Side-chain replacements in a minibinder against a cell wall hydrolase

The binder covered a surface of the cell wall hydrolase made mostly of loops, with smaller contributions from helices and strands, where aromatic side chains lay among polar and charged ones. All structures and outcomes described here came from prediction and scoring by computer, and none was confirmed by experiment.

Target sequence: MGKHLVICGHGQGRTGYDPGAVNAKLGITEAGKVRELAKLMAKYSGQQIDFITEQNVYDYRSITSIGKGYDSITELHFNAFNGSAKGTEVLIQSSLEADKEDMAILSLLSRYFQNRGIKKVDWLYNANQAASRGYTYRLVEIAFIDSEQDMAIFENKKEDIARGLVSAITGVEVKTIVP

Starting sequence of the 76-residue minibinder: MDIFDLKKPEYTKKDFKEIAKELEKYEKVKKAVVSKSHGFPQLYVFFKDGQVYHIGNYSSEDLTVSEQLKLVKEKL

A model of the two together, with the target as the first chain:
């Protein structure tokens, strides 16, 4: 079994803190919510996943140095528009095809959120840099942070989502802890 | 001249700053900011009722910036 990297999107950069997208009515930010999710995932990952939670990896241009040697890199985000959009998607570099981990992540999240599919993009800096080094990388838009429906589902199911993401990334079933 | 009639294939940070300045003139707009994001510029339009529009060149809705701004205009 290899080792995996999970990166939280946005956060503390060189020139300031980037909150990412916002849900003003709930008083939450994308940066905060992805870090909450990563903390939940860390409860179940053991030594199989390293987490980058403090650094805004894009702003530091650090993806190529920190990503070296991992079997996969997953960057966590929440999507946003105007409150009317919903669902989950996985973004990969446009020259690539989805791998089994991309599909497992999308399949897990689609149990909870509208399936928006795999998106192949050429404008995502971290994806392009990872692809140029031969790293396995995907960016995951978990759900829409400004969707009342999506965020209600997330808050209700976040422990299950965290466990499922660990399993999808590592390929190892995460057992429910029952007292 | 009119921020709703500007039709560009890609909007720059300067374009979004000009748009934000004009949008803040509208009574329903609480504030409009160009994000501190580090990949590409985004425009966040905060309305006084708590709604926020997240506008950018790489729309989750497959809309151009011009089309996204038309939705903003409908709320003004």
């Amino acid at each position: 079994m290899g080792k995996h990297l999970v990166i939280c999107g946005h956060g503390q950069g060189r020139t300031g803190y980037d909150p990412g997208a916002v849900n003003a009515k709930l008083g939450i930010t994308e940066a905060g919510k992805v870090r909450e999710l990563a903390k939940l995932m860390a409860k179940y990952s053991g030594q199989q996943i390293d987490f980058i939670t403090e650094q805004n990896v894009y702003d530091y241009r650090s993806i190529t140095s920190i990503g070296k040697g991992y079997d996969s890199i997953t960057e966590l985000h929440f999507n946003a528009f105007n409150g009317s959009a919903k669902g989950t998607e996985v973004l990969i570099q446009s020259s690539l095809e989805a791998d089994k981990e991309d599909m497992a992540i999308l399949s897990l999240l689609s149990r909870y959120f509208q399936n928006r599919g795999i998106k192949k993009v050429d404008w995502l800096y971290n994806a392009n840099q990872a692809a140029s080094r031969g790293y396995t990388y995907r960016l995951v838009e978990i759900a829409f942070i400004d969707s009342e429906q999506d965020m209600a589902i997330f808050e209700n199911k976040k422990e299950d989502i965290a466990r499922g993401l660990v399993s999808a990334i590592t390929g190892v079933e995460v057992k429910t802890i029952v007292p | 001249m009119d921020i709703f009639d500007l039709k560009k294939p890609e909007y720059t940070k300067k374009d979004f700053k000009e748009i934000a300045k004009e949008l803040e003139k509208y009574e329903k707009v609480k504030k409009a900011v160009v994000s501190k994001s580090h990949g590409f510029p985004q425009l966040y339009v905060f309305f006084k009722d708590g709604q926020v529009y997240h506008i950018g060149n790489y729309s989750s809705e497959d809309l151009t910036v011009s089309e996204q701004l038309k939705l903003v205009k409908e709320k003004l």

Each trial was compared with the parent sequence, meaning the best design up to that point. All replacements were made in the binder.

1. The first replacement was glutamate 61 to glutamine. This loop glutamate lay against the target's Phe81 and formed a salt bridge with its Arg116. Computed binding went down sharply, and the starting design remained the parent sequence. Gln61 still reached Phe81, but the salt bridge was gone. Since the two side chains are nearly the same shape, the lost negative charge was the likely cause.

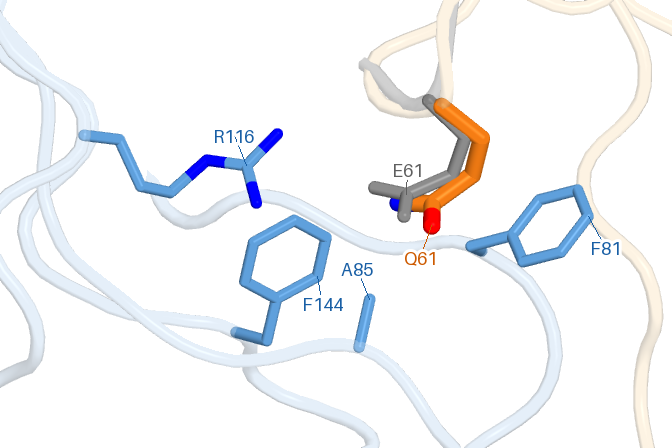
Glutamate 61 to glutamine near target Phe81 and Arg116, with the old side chain gray, the new one orange and target residues blue. The close-ups each come from a single predicted structure, whose polar contacts are dashed; a bond that most other predictions lack is treated as absent in the text.

2. Valine 52 to alanine was combined with tyrosine 53 to leucine. These neighbors in the third strand had rested on target Val22 and Asn82, respectively. The variant ranked far lower and was discarded. The model could not place it on the target with confidence, so its contacts were unknown. Shrinking both side chains may have weakened the strand's support.

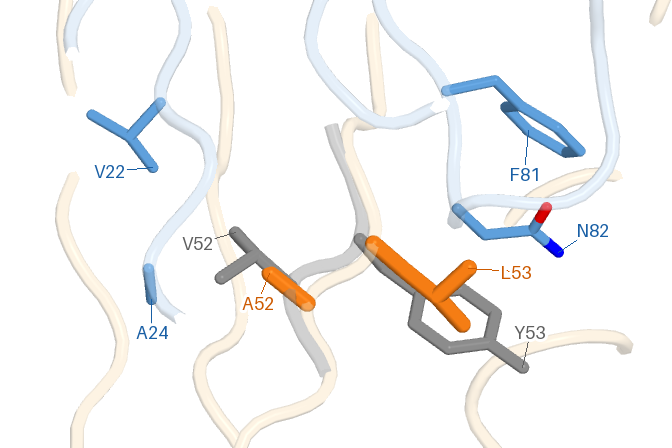
Valine 52 to alanine and tyrosine 53 to leucine, laid onto the earlier design's pose near target Val22 and Asn82.

3. This trial paired phenylalanine 40 to glutamine with glutamine 51 to aspartate. Phe40, in the second strand, lay against target Trp123, while Gln51, in the third, hydrogen-bonded to the backbone of target Asn82. Predicted affinity was higher, and both replacements were carried forward. Gln40 only grazed Trp123, but Asp51 formed a salt bridge with target Lys25, and the binder's Leu63 came onto target Phe81. The new charge pair plausibly helped, although neither replacement was tested alone.

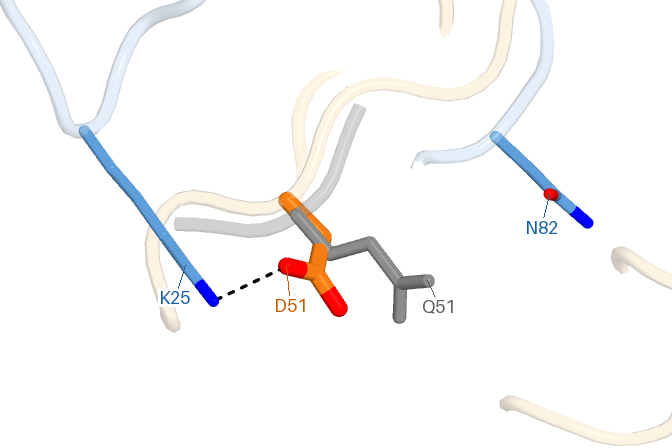
Glutamine 51 to aspartate beside target Lys25 and Asn82.

4. Glutamine 40 to tyrosine was tried with leucine 71 to alanine. The glutamine had made scant contact with target Trp123, and the leucine, in the second helix, had leaned on target Phe81. By the score the variant was far inferior, and it was dropped. No reliable binding arrangement emerged. Alanine may have removed hydrophobic support for Phe81 or for the binder's own fold, but the tyrosine could also have been responsible.

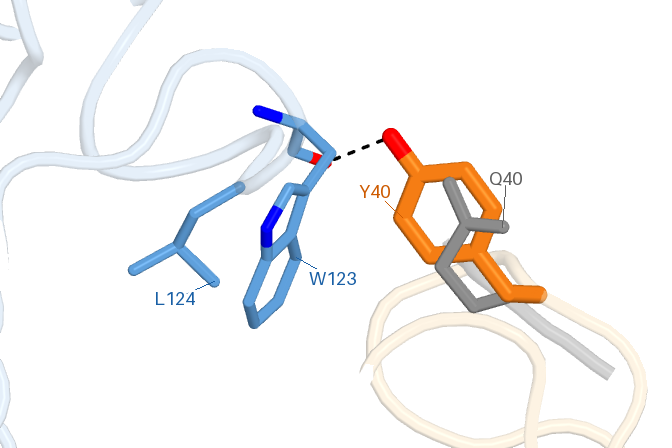
Glutamine 40 to tyrosine near target Trp123 and Leu124.

5. In the second strand, the replacement was tyrosine 44 to lysine. The ring had rested against target Gly20 and Ala21. Computed binding went up, and Lys44 entered the parent sequence. It hydrogen-bonded to the backbone of Gly20, while the binder's Gln40 gained a bond to the backbone of target Trp123 and its Gln68 met target Phe81. A flexible amine probably suited the exposed backbone of this glycine-containing loop better than a rigid ring did.

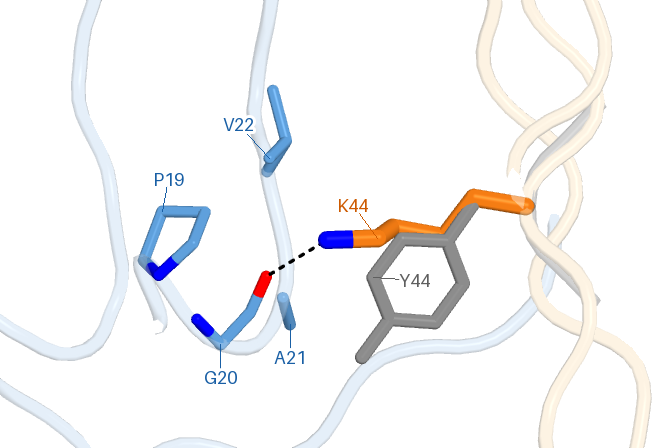
Tyrosine 44 to lysine beside target Pro19, Gly20, Ala21 and Val22.

6. Histidine 38 to phenylalanine accompanied aspartate 51 to tryptophan. In the parent sequence, the loop histidine hydrogen-bonded to target Glu75 and His77 and touched Leu124, Asn126 and Leu139; the aspartate paired with target Lys25. This design ranked lower and was not kept. Phe38 nestled among the target's His77, Trp123, Leu124 and Leu139 and made a backbone bond with its Tyr125, while Trp51 lay against target Lys25 and Gly83. Aromatic packing apparently failed to repay the lost side-chain hydrogen bonds and salt bridge.

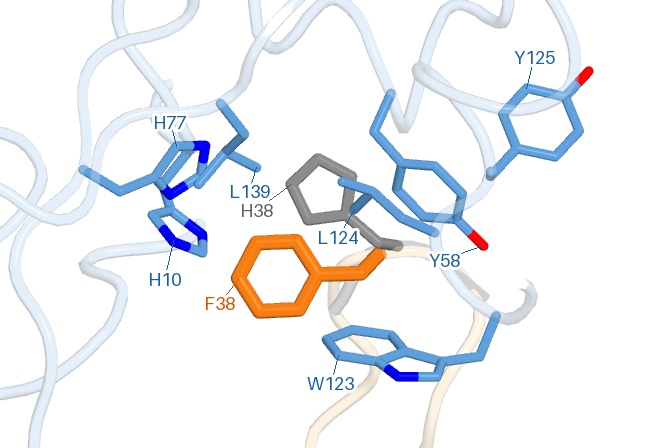
Histidine 38 to phenylalanine among target His77, Trp123, Leu124, Tyr125 and Leu139.

7. Next came aspartate 62 to glycine, at a loop position with no persistent target contact. Predicted affinity was essentially unchanged, and the parent sequence was retained. The glycine likewise stayed clear of the target, which probably explained the indifference. Elsewhere, the binder's His38 gained a backbone bond with target Tyr125, and its Gln68 left target Phe81.

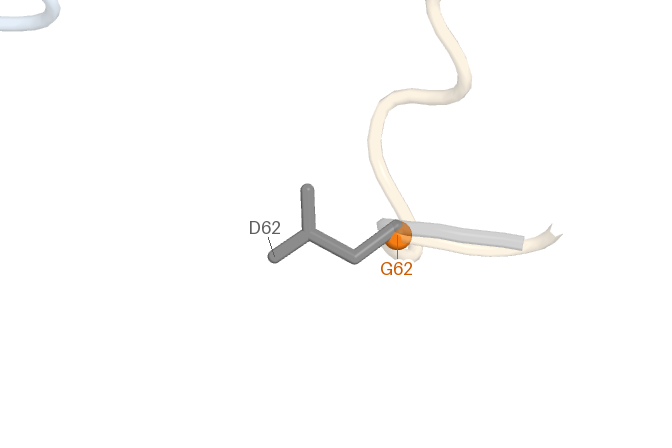
Aspartate 62 to glycine, with no target residue close enough to be drawn.

8. The same loop received serine 60 to proline and leucine 63 to methionine. Ser60 touched target Phe144 and hydrogen-bonded through its backbone to target Arg116, while Leu63 rested on target Phe81. The pair was superior by the score and was carried forward. Pro60 kept the serine's contacts and added target Asn79 and Phe81, Met63 stayed on Phe81, and the binder's Glu61 reached target Ala85. Proline may have stiffened the loop while offering nonpolar surface to both phenylalanines, though its contribution could not be separated from methionine's.

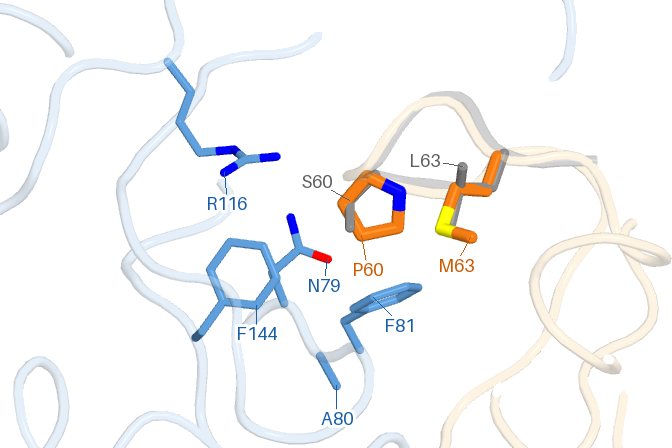
Serine 60 to proline and leucine 63 to methionine near target Asn79, Phe81, Arg116 and Phe144.

9. Serine 37 to glutamine was joined by glutamate 61 to aspartate. The serine, in the first strand, brushed target His10 and Tyr58; the glutamate touched target Phe81 and Ala85 and paired with Arg116. Computed binding went down, so neither was adopted. Gln37 hydrogen-bonded to His10, but the binder's His38 lost its bonds to target Glu75 and Asn126. Asp61 preserved the salt bridge without the packing, suggesting that length mattered here as well as charge.

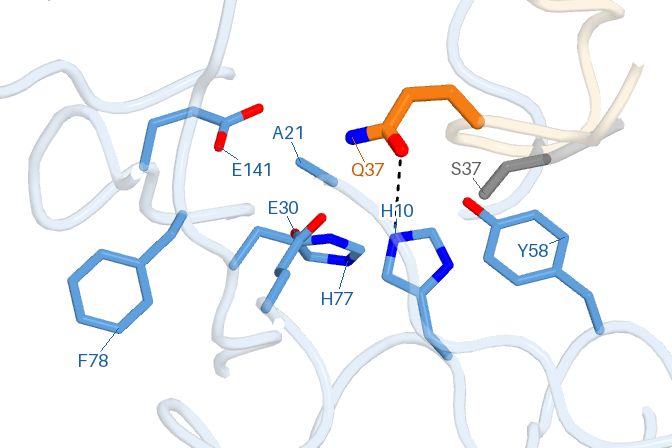
Serine 37 to glutamine near target His10, Tyr58 and His77.

10. The third strand received aspartate 51 to glutamate and histidine 54 to tyrosine. Asp51 paired with target Lys25. His54 lay against target Ala21, Ala80 and Phe81, with side-chain bonds to the backbones of Val22 and Phe81 and a backbone-to-backbone bond with Phe81. Predicted affinity was lower, and the parent sequence stood. Glu51 hardly reached Lys25, while Tyr54 lost the side-chain bond to Phe81. Both larger residues seemed to misplace their polar groups.

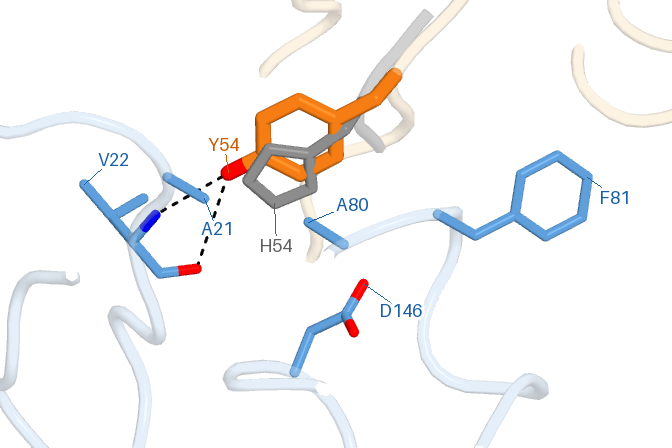
Histidine 54 to tyrosine among target Ala21, Val22, Ala80 and Phe81.

11. Glutamine 40 to serine was tested with proline 60 to glutamate. Gln40 lay against target Trp123, and Pro60 against target Asn79, Phe81 and Phe144. The variant ranked lower and was set aside. Ser40 merely skimmed Trp123. Glu60 formed a salt bridge with target Arg116 and still touched Phe81, but left Asn79 and Phe144. A second acid beside the binder's Glu61 was perhaps a poor exchange for that packing.

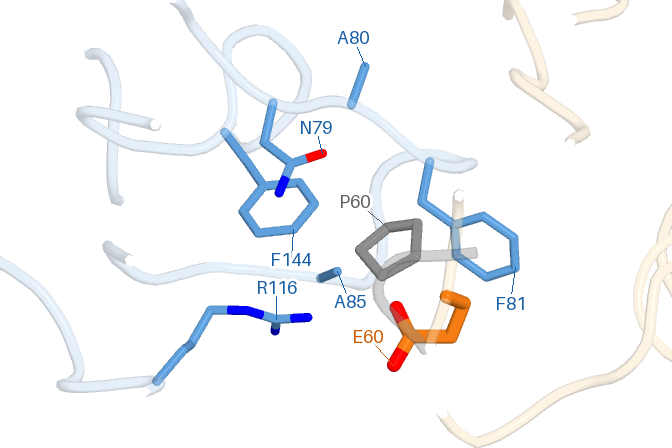
Proline 60 to glutamate near target Asn79, Phe81, Arg116 and Phe144.

12. Tyrosine 53 to alanine came with proline 60 to threonine. The tyrosine had covered target Asn82, and the proline had touched target Asn79, Phe81 and Phe144. Computed binding went down steeply, and the pair was rejected. Ala53 scarcely met the target, and Thr60 kept the proline's contacts except for Phe81. Losing coverage of the adjacent Phe81 and Asn82 together was a plausible cause.

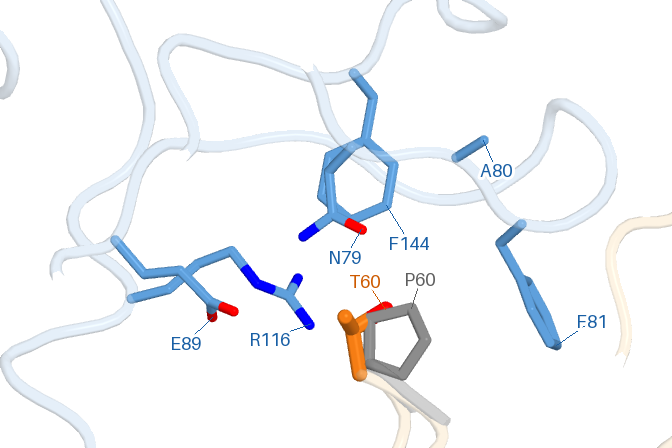
Proline 60 to threonine near target Asn79, Phe81, Arg116 and Phe144.

13. Two loop replacements followed, aspartate 49 to asparagine and tyrosine 58 to leucine. Asp49 grazed target Lys25, and the binder's Tyr58 rested on target Trp123. The result was inferior by the score and was not retained. Both new residues made much the same contacts as the old, which left the decline largely unexplained, although the binder's His38 lost its bonds to target Glu75 and Asn126.

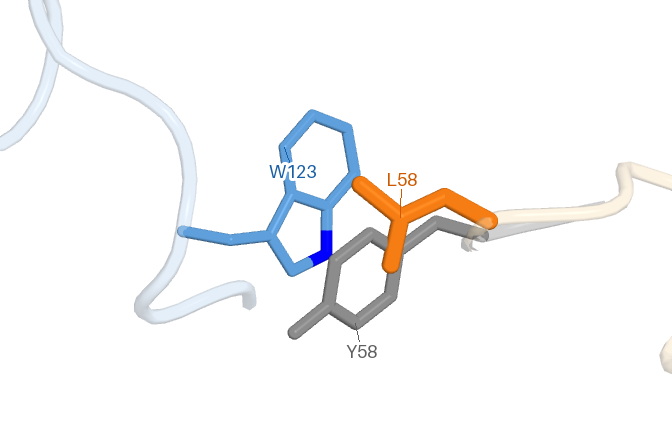
Binder tyrosine 58 to leucine beside target Trp123.

14. Tyrosine 58 to serine was combined with serine 59 to glutamate. The tyrosine lay against target Trp123, and the serine was in slight contact with target Phe81. Predicted affinity was much lower, leaving the parent sequence in place. Ser58 touched and hydrogen-bonded to Trp123, and Glu59 settled against Phe81 as the binder's Pro60 lost contact with that ring. Serine may have covered too little of the tryptophan, or the glutamate may have disturbed the loop.

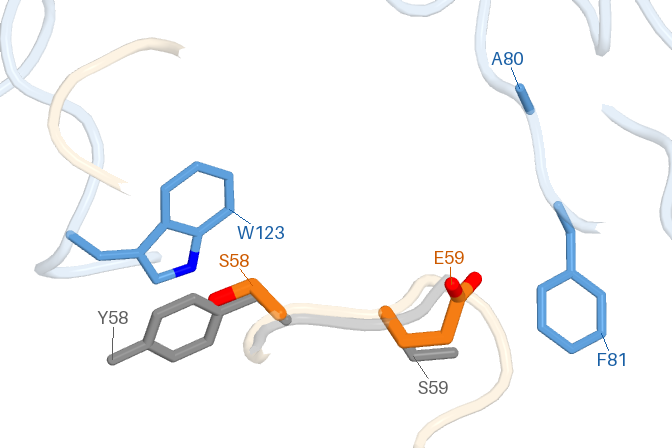
Binder tyrosine 58 to serine and serine 59 to glutamate near target Ala80, Phe81 and Trp123.

15. Histidine 38 to asparagine was paired with tyrosine 58 to methionine. His38 hydrogen-bonded to target Glu75 and the backbones of Tyr125 and Asn126, and touched Leu124, Asn126 and Leu139; the tyrosine leaned on target Trp123. The variant ranked about level with the parent sequence and did not displace it. Asn38 lost Glu75 and Leu139 but added a side-chain bond to the Tyr125 backbone, and Met58 stayed on Trp123. Asparagine's hydrogen bonding and methionine's long, pliable chain apparently made adequate substitutes.

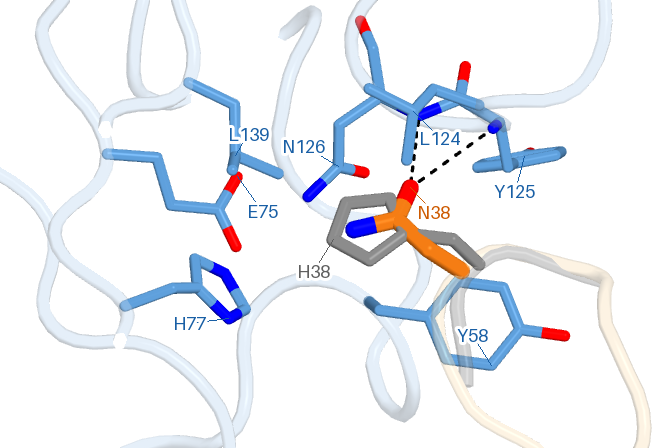
Histidine 38 to asparagine near target Glu75, Leu124, Tyr125, Asn126 and Leu139.

16. Valine 52 to isoleucine was tried with histidine 54 to glutamate. The valine lightly touched target Val22 and nearby residues, while the histidine bridged the target loops bearing Val22 and Phe81. Computed binding went down, and both were discarded. Ile52 sat more firmly on Val22, but Glu54 kept only the contact with target Ala80 and the backbone-to-backbone bond with Phe81. A carboxylate cannot donate hydrogen bonds as histidine can, which probably contributed.

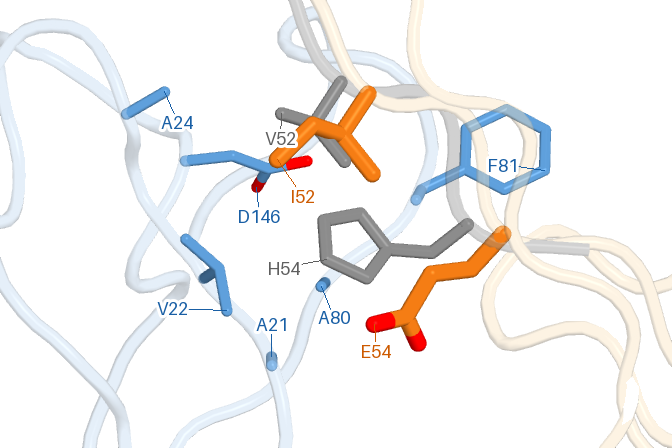
Valine 52 to isoleucine and histidine 54 to glutamate near target Ala21, Val22, Ala80 and Phe81.

17. This trial combined tyrosine 58 to leucine with glutamine 68 to tyrosine. The original tyrosine rested on target Trp123, and the glutamine, in the second helix, on target Phe81. The design was markedly inferior by the score and was dropped. Leu58 still met Trp123, and Tyr68 touched target Phe81 and Asn82 and bonded to their backbones. The larger decline than in trial 13, which shared Leu58, cast suspicion on Tyr68, though its added contacts offered no explanation.

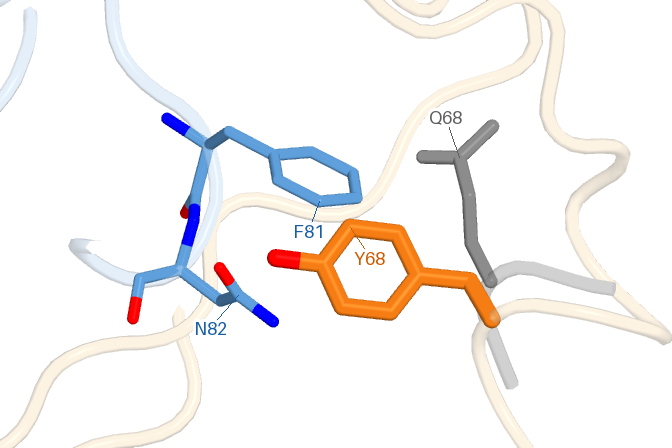
Glutamine 68 to tyrosine beside target Phe81 and Asn82.

18. The replacement tyrosine 53 to aspartate altered the strand residue lying against target Asn82. Predicted affinity was lower, and the tyrosine was kept. Asp53 still touched Asn82, while the binder's His38 lost its bond to the backbone of target Asn126. Together with the leucine and alanine variants, this suggested that a broad aromatic ring suited the position better than a smaller side chain.

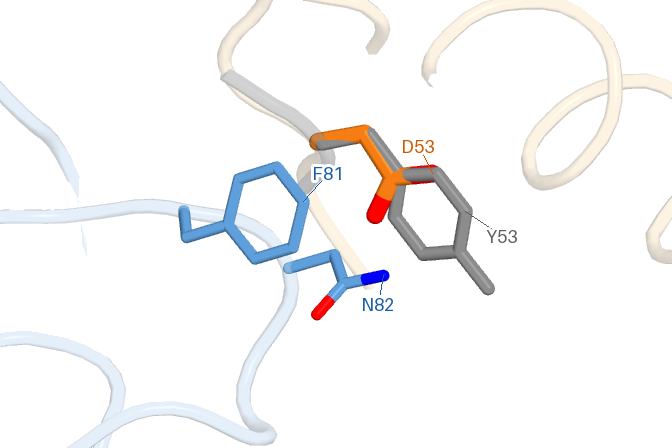
Tyrosine 53 to aspartate beside target Phe81 and Asn82.

The best design overall came from trial 8 and carried Gln40, Lys44, Asp51, Pro60 and Met63. It ranked far higher than the starting design, and its interface was predicted with confidence.

Final sequence: MDIFDLKKPEYTKKDFKEIAKELEKYEKVKKAVVSKSHGQPQLKVFFKDGDVYHIGNYSPEDMTVSEQLKLVKEKL

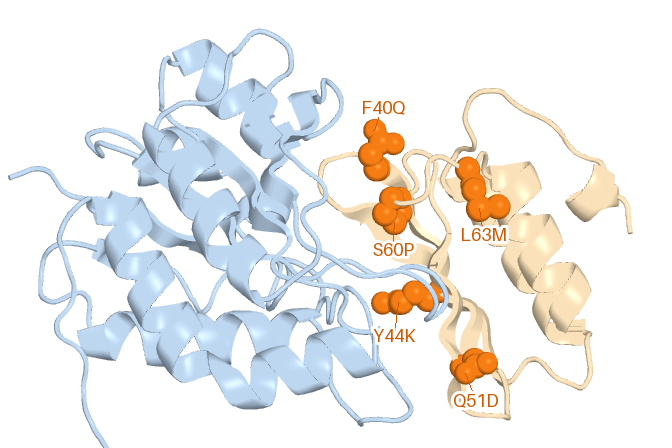
The whole final complex, with the target pale blue, the binder pale orange and side chains that differ from the start shown as orange spheres.

The predictions favored a binder that surrounded the target's Phe81, using His54, Pro60, Glu61, Met63, Gln68 and Leu71. Single replacements gave the clearest guidance: glutamate at binder position 61 to pair with target Arg116, lysine at 44 to bond with the backbone of target Gly20, and tyrosine at 53 to cover target Asn82.

Paired replacements suggested further preferences, with less certainty: a short acid at binder position 51 for target Lys25, histidine at 54 to link the target's Val22 and Phe81 loops, and proline at 60 against target Phe144. A polar hydrogen-bonding residue, histidine or asparagine, suited position 38, and tyrosine or methionine at 58 and glutamine at 40 suited target Trp123.

The predictions argued against neutralizing binder position 61 or shrinking 53 and, more tentatively, against leucine or serine at 58, alanine at 71, and bulky aromatics at 40, 51 or 68. New contacts alone did not ensure higher predicted affinity, particularly when existing hydrogen bonds or packing were given up to make them.